# Exploring a minibinder interface with a HicB-like antitoxin

Target, a HicB-like antitoxin domain-containing protein: MEIVSYPAIFTPKDNEIQVDFPDLPEAFTQGKTMDEAMDFAKLGLAITLNDKLGHFEDAPAVSSLETLKQQHPDQIIKMVTVDLEQY

Starting minibinder: MSEAERAREVLNRQIRMAYKLIVYLAKKAAPDEETRRRFGRVVERGREALGDPRRFASAIRDLMREAEKVDNKDAKTLLAFLDSFETHLENN

The two are predicted to dock like this:
């Protein structure tokens, strides 16, 4: 079990919900519903971190959820949590 | 670095990560060796297209056509991701 958690910003756009990780900008995903967007966000987070660890890179620092909400008061920001061993 | 160059670099990084997600999903979706080989050939074209968003989008469309032939939950998940990312490429 290797649990990691990073905040993500969920932005409705057109008929999709875009998911951006401020600490992992390459982990961009999107889905047509909130549930799908969360599922792909978990996959994007896990694949990105497993790739970094496989290349001997450190996981980036985790931004504060509270600070991000202050910076983006009108956006949906949620913690995304995955077990890296499931991917 | 210009704003356009930064946006292109971000898109390129997104494509590289999307490729890795697609490889993961395609492996889960393939129910047998024949399908795995068919997916693998298209996925390889995607790898060769990592520097070219239009060629990458073409490979995505090809993989969607192959994945539509597979009737399982993982193939539906793969299709959903491919469709969403292809739309992202068209809008950028």

The site combines a hydrophobic helical face, target F40, L43, G44 and I47, with a more polar region of strands and loops. Binder helix 1 lays L21, Y24 and L25 on that face, while Q14 meets target F28, M17 meets target E26, and K20 pairs with target D51. From helix 4, F81 rests on target F40, D83 pairs with target K32, and S84 reaches target E16 and Q30.

All structures and binding effects here are computed and would need confirming by experiment. Each variant builds on the best so far, the working design, and residues belong to the binder unless marked as the target's.

## 1. H88→K

With H88→K in helix 4, computed binding goes down sharply. Lysine still touches target F28, but L21 loses target G44. A flexible, charged chain may be a poor replacement for a ring beside that aromatic residue.

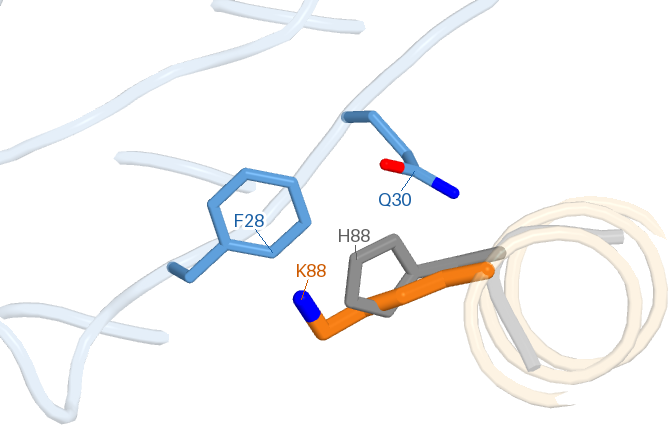
H88→K near target F28 and Q30, with the old side chain gray, the new one orange and target residues blue. Each close-up shows one of several predicted models, with close polar atoms joined by dashes; the text follows the consensus of the predictions, so the two can differ.

## 2. S84→K

S84→K sends computed binding far down. Serine hydrogen-bonds to target E16 and Q30, whereas the lysine variant cannot be placed reliably. This part of helix 4 probably has trouble accommodating a long, charged side chain.

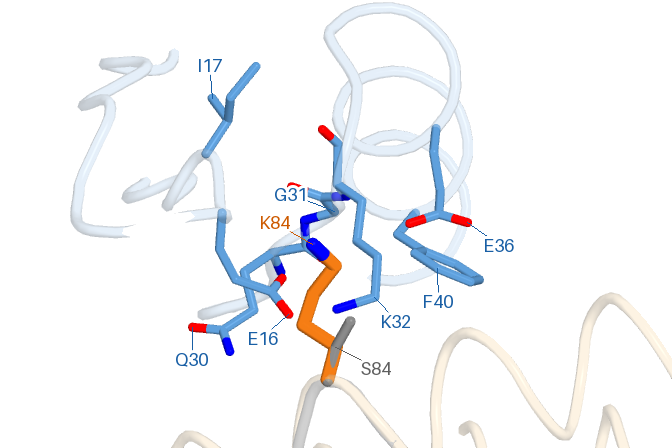
S84→K laid onto the earlier pose, near target E16, Q30, E36 and F40.

## 3. L25→V + S84→A + H88→E

Computed binding drops steeply with L25→V + S84→A + H88→E, and the docking becomes uncertain. The substitutions shorten a side chain touching target L43, remove serine's hydroxyl and put an acid near target E16. Any of these could contribute.

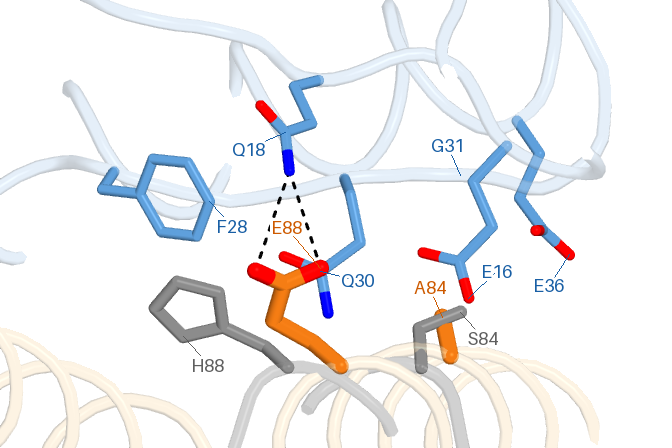
S84→A + H88→E near target E16, F28 and Q30.

## 4. I60→V

With I60→V in helix 3, computed binding goes up, and this becomes the working design. Neither side chain contacts the target consistently. Elsewhere, H88 takes over from S84 in hydrogen-bonding to target E16, so the effect may be indirect, through the binder's own packing.

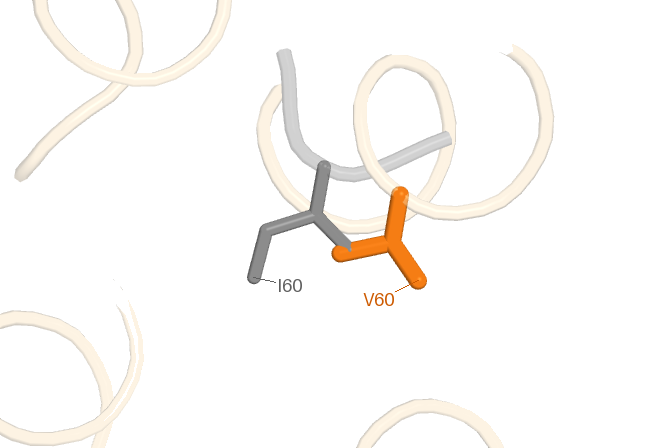
I60→V, with no target residue close enough to draw.

## 5. Q14→V + F81→K + H88→N

Together, Q14→V + F81→K + H88→N take computed binding far down, leaving no dependable model of the complex. The original residues cover target F28, F40 and E16. A charge against target F40 looks costly, but its share cannot be separated.

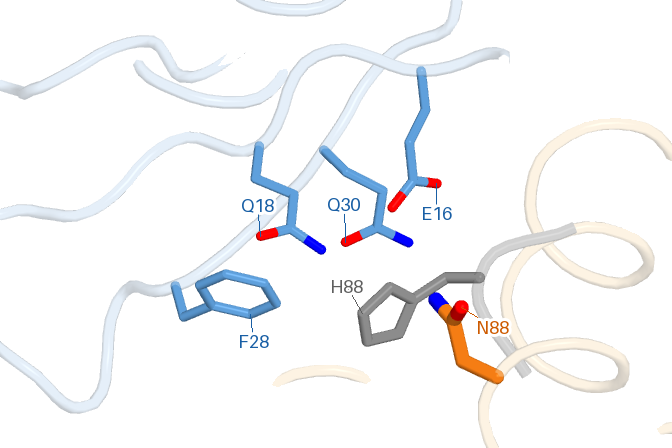
H88→N near target E16, Q18, F28 and Q30.

## 6. N91→R

N91→R, at the end of helix 4, lowers computed binding greatly. Asparagine touches target D14; arginine forms a salt bridge with it and reaches target K13. However, H88 loses target E16, and T87 its hydrogen bond to target K32. The new ion pair apparently cannot compensate.

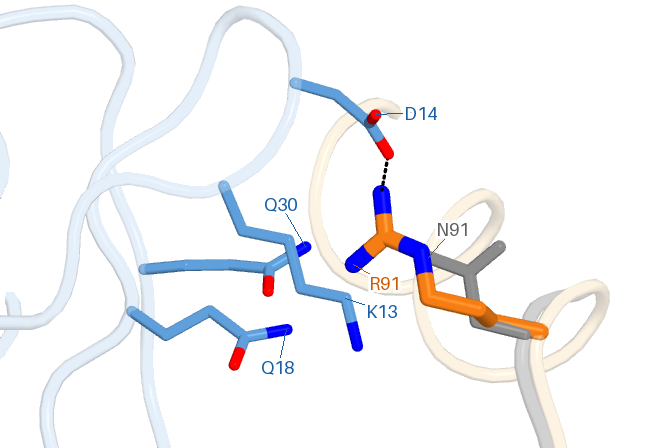
N91→R near target K13 and D14, with the old binder laid onto the new pose.

## 7. S84→Q

Computed binding goes down with S84→Q. In the working design, serine hydrogen-bonds to target E36; glutamine instead bonds with target Q30 and touches target F40. T87 and H88 both lose hydrogen bonds, suggesting that the longer side chain fits at its neighbours' expense.

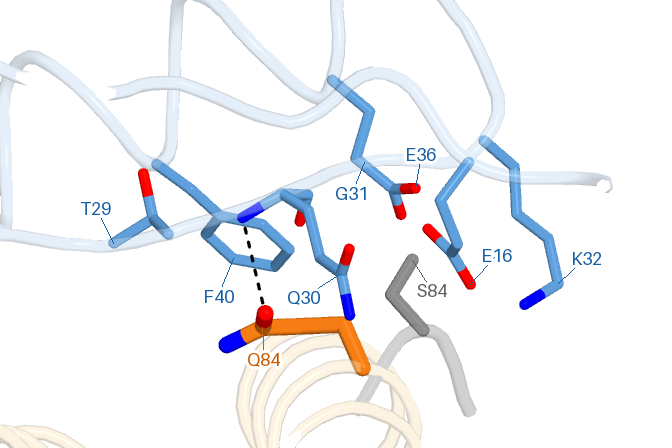
S84→Q near target E16, Q30, E36 and F40.

## 8. R13→F + Q14→M + F85→N

R13→F + Q14→M + F85→N brings a large fall in computed binding. Beforehand, R13 grazes target P25, Q14 meets target F28 and F85 lies against target Q30. The variant has no trustworthy placement, so its contacts cannot identify the cause.

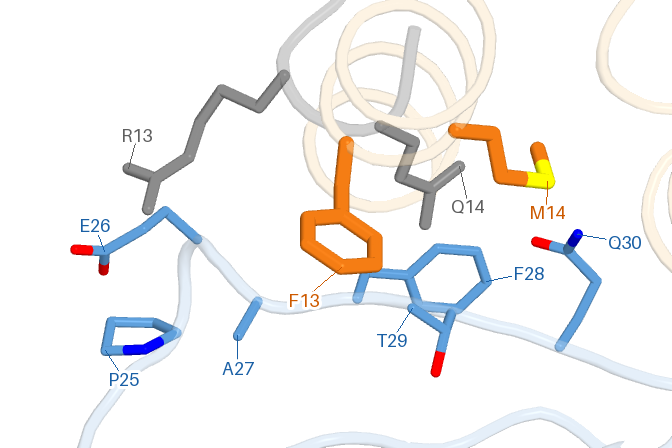
R13→F + Q14→M laid onto the earlier pose, near target P25, E26 and F28.

## 9. Y24→F

Y24→F in helix 1 raises computed binding and is carried forward. Both rings sit against target L43, I47 and Y87, so the hydroxyl seems dispensable on this hydrophobic patch. S84 also gains a hydrogen bond to target Q30, which may help.

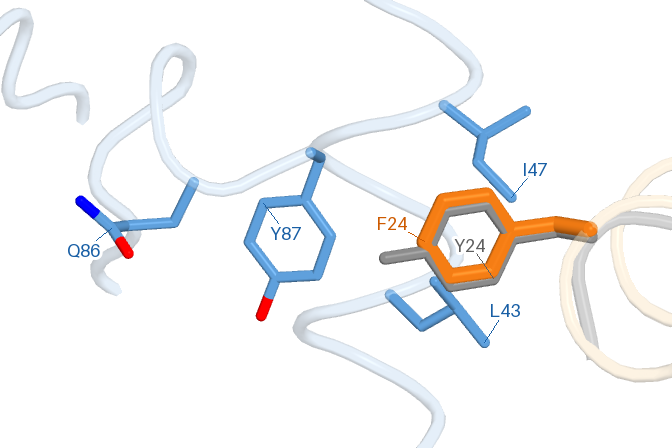
Y24→F near target L43, I47, Q86 and Y87.

## 10. A80→F

With A80→F in helix 4, computed binding goes down steeply. Alanine just brushes target E36 and F40, while phenylalanine reaches target G31 and K32. F85 loses target Q30 and T87 its bond to target K32, as though the added bulk displaces the helix.

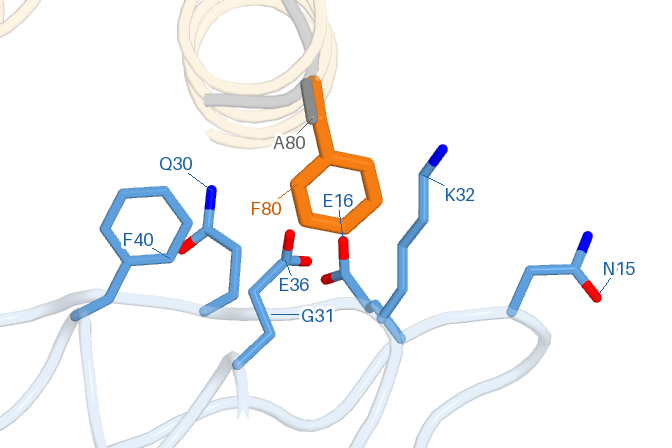
A80→F near target G31, K32, E36 and F40, with the old binder laid onto the new pose.

## 11. F81→Q

F81→Q brings computed binding down. Glutamine keeps the contact with target F40, and A80 and S84 even gain interactions. A polar amide probably complements that aromatic surface less well than another ring does.

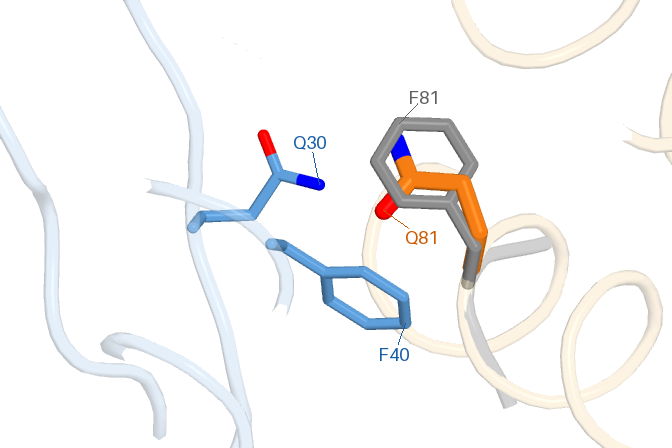
F81→Q near target Q30 and F40.

## 12. V43→A

Computed binding falls sharply with V43→A in helix 2. Neither residue has a lasting target contact, yet S84 and F85 lose interactions with target Q30, and T87 with target K32. Valine may support the fold that positions helix 4.

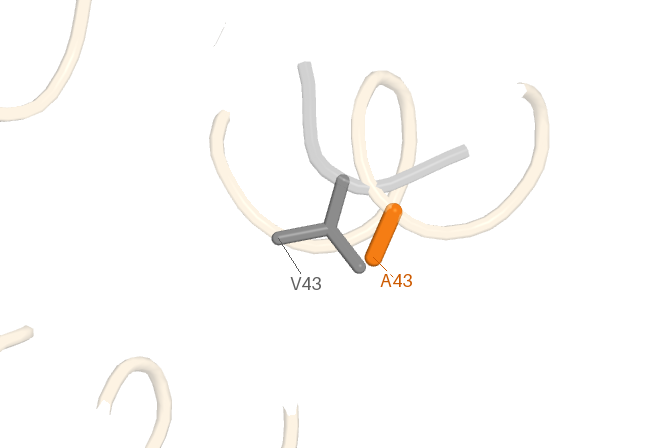
V43→A, with no target residue within drawing range.

## 13. F85→N

F85→N leaves computed binding about level and is not kept. Asparagine still touches target Q30 and adds a hydrogen bond to its backbone, while S84 loses its own bond to that residue, plausibly an even trade. This points toward the helix 1 substitutions in variant 8, although the backgrounds differ.

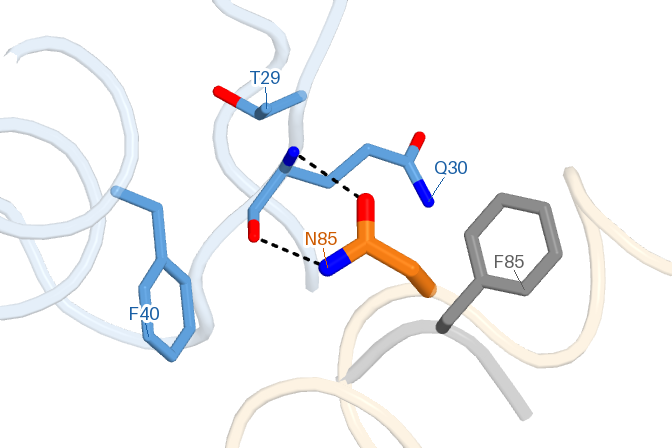
F85→N near target T29, Q30 and F40.

## 14. M17→R

With M17→R in helix 1, computed binding goes down. Methionine lies against target A27 and G44; arginine instead hydrogen-bonds to target T48 and the backbone of target E26. Nonpolar cover over those two small residues seems worth more than the new bonds.

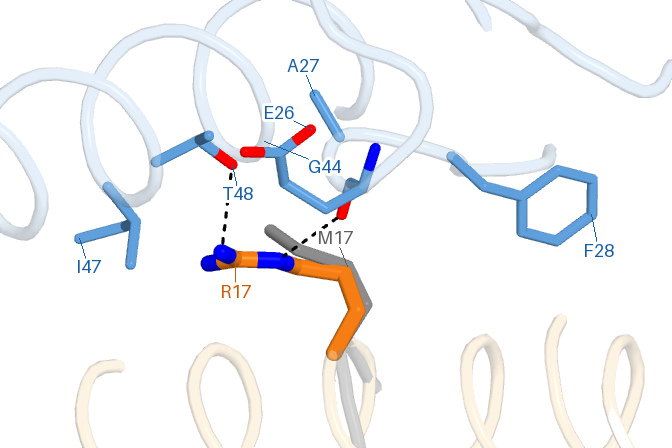
M17→R near target E26, A27, G44 and T48.

## 15. L21→V + H88→F + N91→R

L21→V + H88→F + N91→R drives computed binding far down. Valine retains target L43 and I47, phenylalanine keeps target F28 but cannot hydrogen-bond to target E16, and arginine trades a bond to target N15 for a salt bridge with target D14. N91→R was already costly alone, so the other substitutions' effects remain unclear.

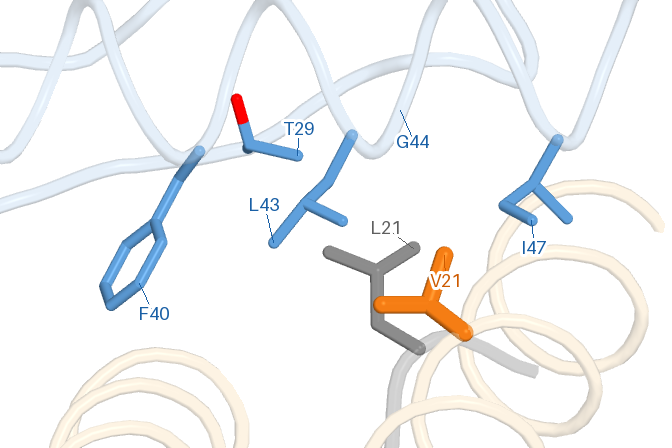
L21→V near target F40, L43, G44 and I47.

## 16. F24→L

Computed binding goes down a long way with F24→L. The ring spans target L43, I47 and Y87, whereas leucine holds none of them steadily, and L25 loses target L43 too. Hydrophobicity alone appears insufficient without the ring's reach and flat face.

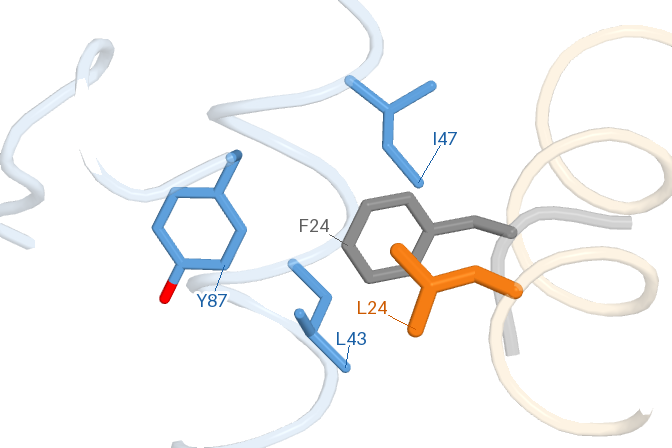
F24→L near target L43, I47 and Y87.

## 17. M17→F + F24→Y + G46→A

With M17→F + F24→Y + G46→A, computed binding goes up, and all three enter the working design. F17 keeps target A27 and G44 and adds target E26 and F28. Y24 has the same partners as F24, while A46, with no consistent target contact, may stabilize helix 2. The broader packing of F17 is an appealing explanation, but this variant does not isolate it.

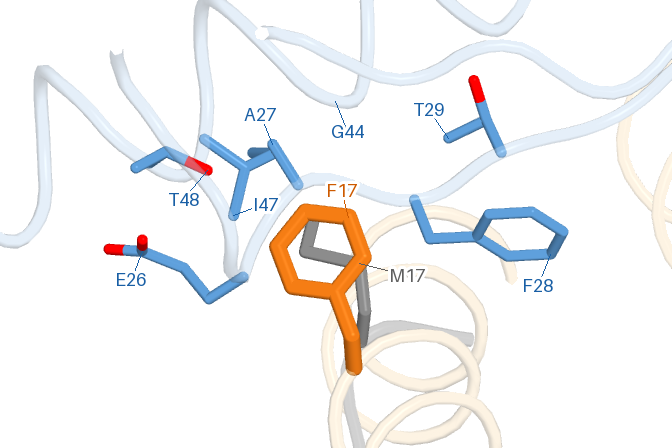
M17→F near target E26, A27, F28 and G44.

## 18. F17→V

F17→V takes computed binding down sharply. Valine retains target E26 but loses target A27, F28 and G44, and Y24 slips off target I47. A short, branched side chain apparently cannot bridge the target's loop and helix.

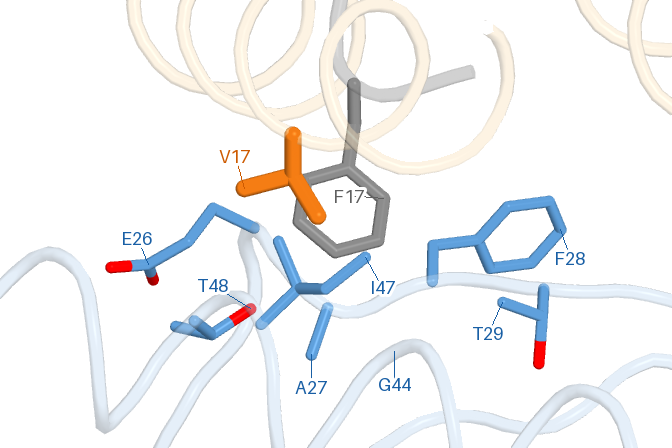
F17→V near target E26, A27, F28 and G44.

## The resulting design

Variant 17 is the best overall, with computed binding far above the start. It carries M17→F + G46→A + I60→V, position 24 having returned to tyrosine.

Final sequence: MSEAERAREVLNRQIRFAYKLIVYLAKKAAPDEETRRRFGRVVERAREALGDPRRFASAVRDLMREAEKVDNKDAKTLLAFLDSFETHLENN

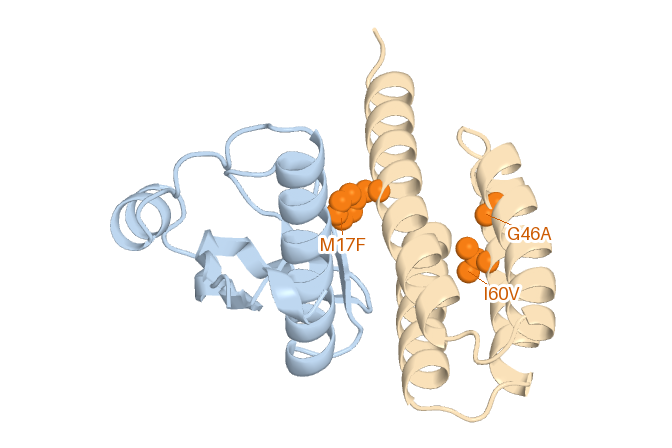
The final complex, with the target pale blue, the binder pale orange and side chains that differ from the start as orange spheres.

## What this target wants

On helix 1, the predictions favor a large nonpolar residue at 17, over target A27 and G44, and an aromatic ring at 24 against target L43, I47 and Y87. Phenylalanine beats tyrosine at 24 in the only direct comparison. L21, L25 and the K20 salt bridge complete this face, though none is tested alone.

On helix 4, they favor small residues at 80 and 84, phenylalanine at 81 against target F40, and histidine at 88, which can both touch target F28 and hydrogen-bond to target E16. Position 85 accepts phenylalanine or asparagine, and 91 prefers asparagine to arginine.

The models argue against long cationic side chains at 17, 84, 88 and 91, bulk at 80, and small or branched aliphatic replacements at 17 and 24. Behind the interface, they favor valine at both 43 and 60, probably because it helps hold the contact helices in place.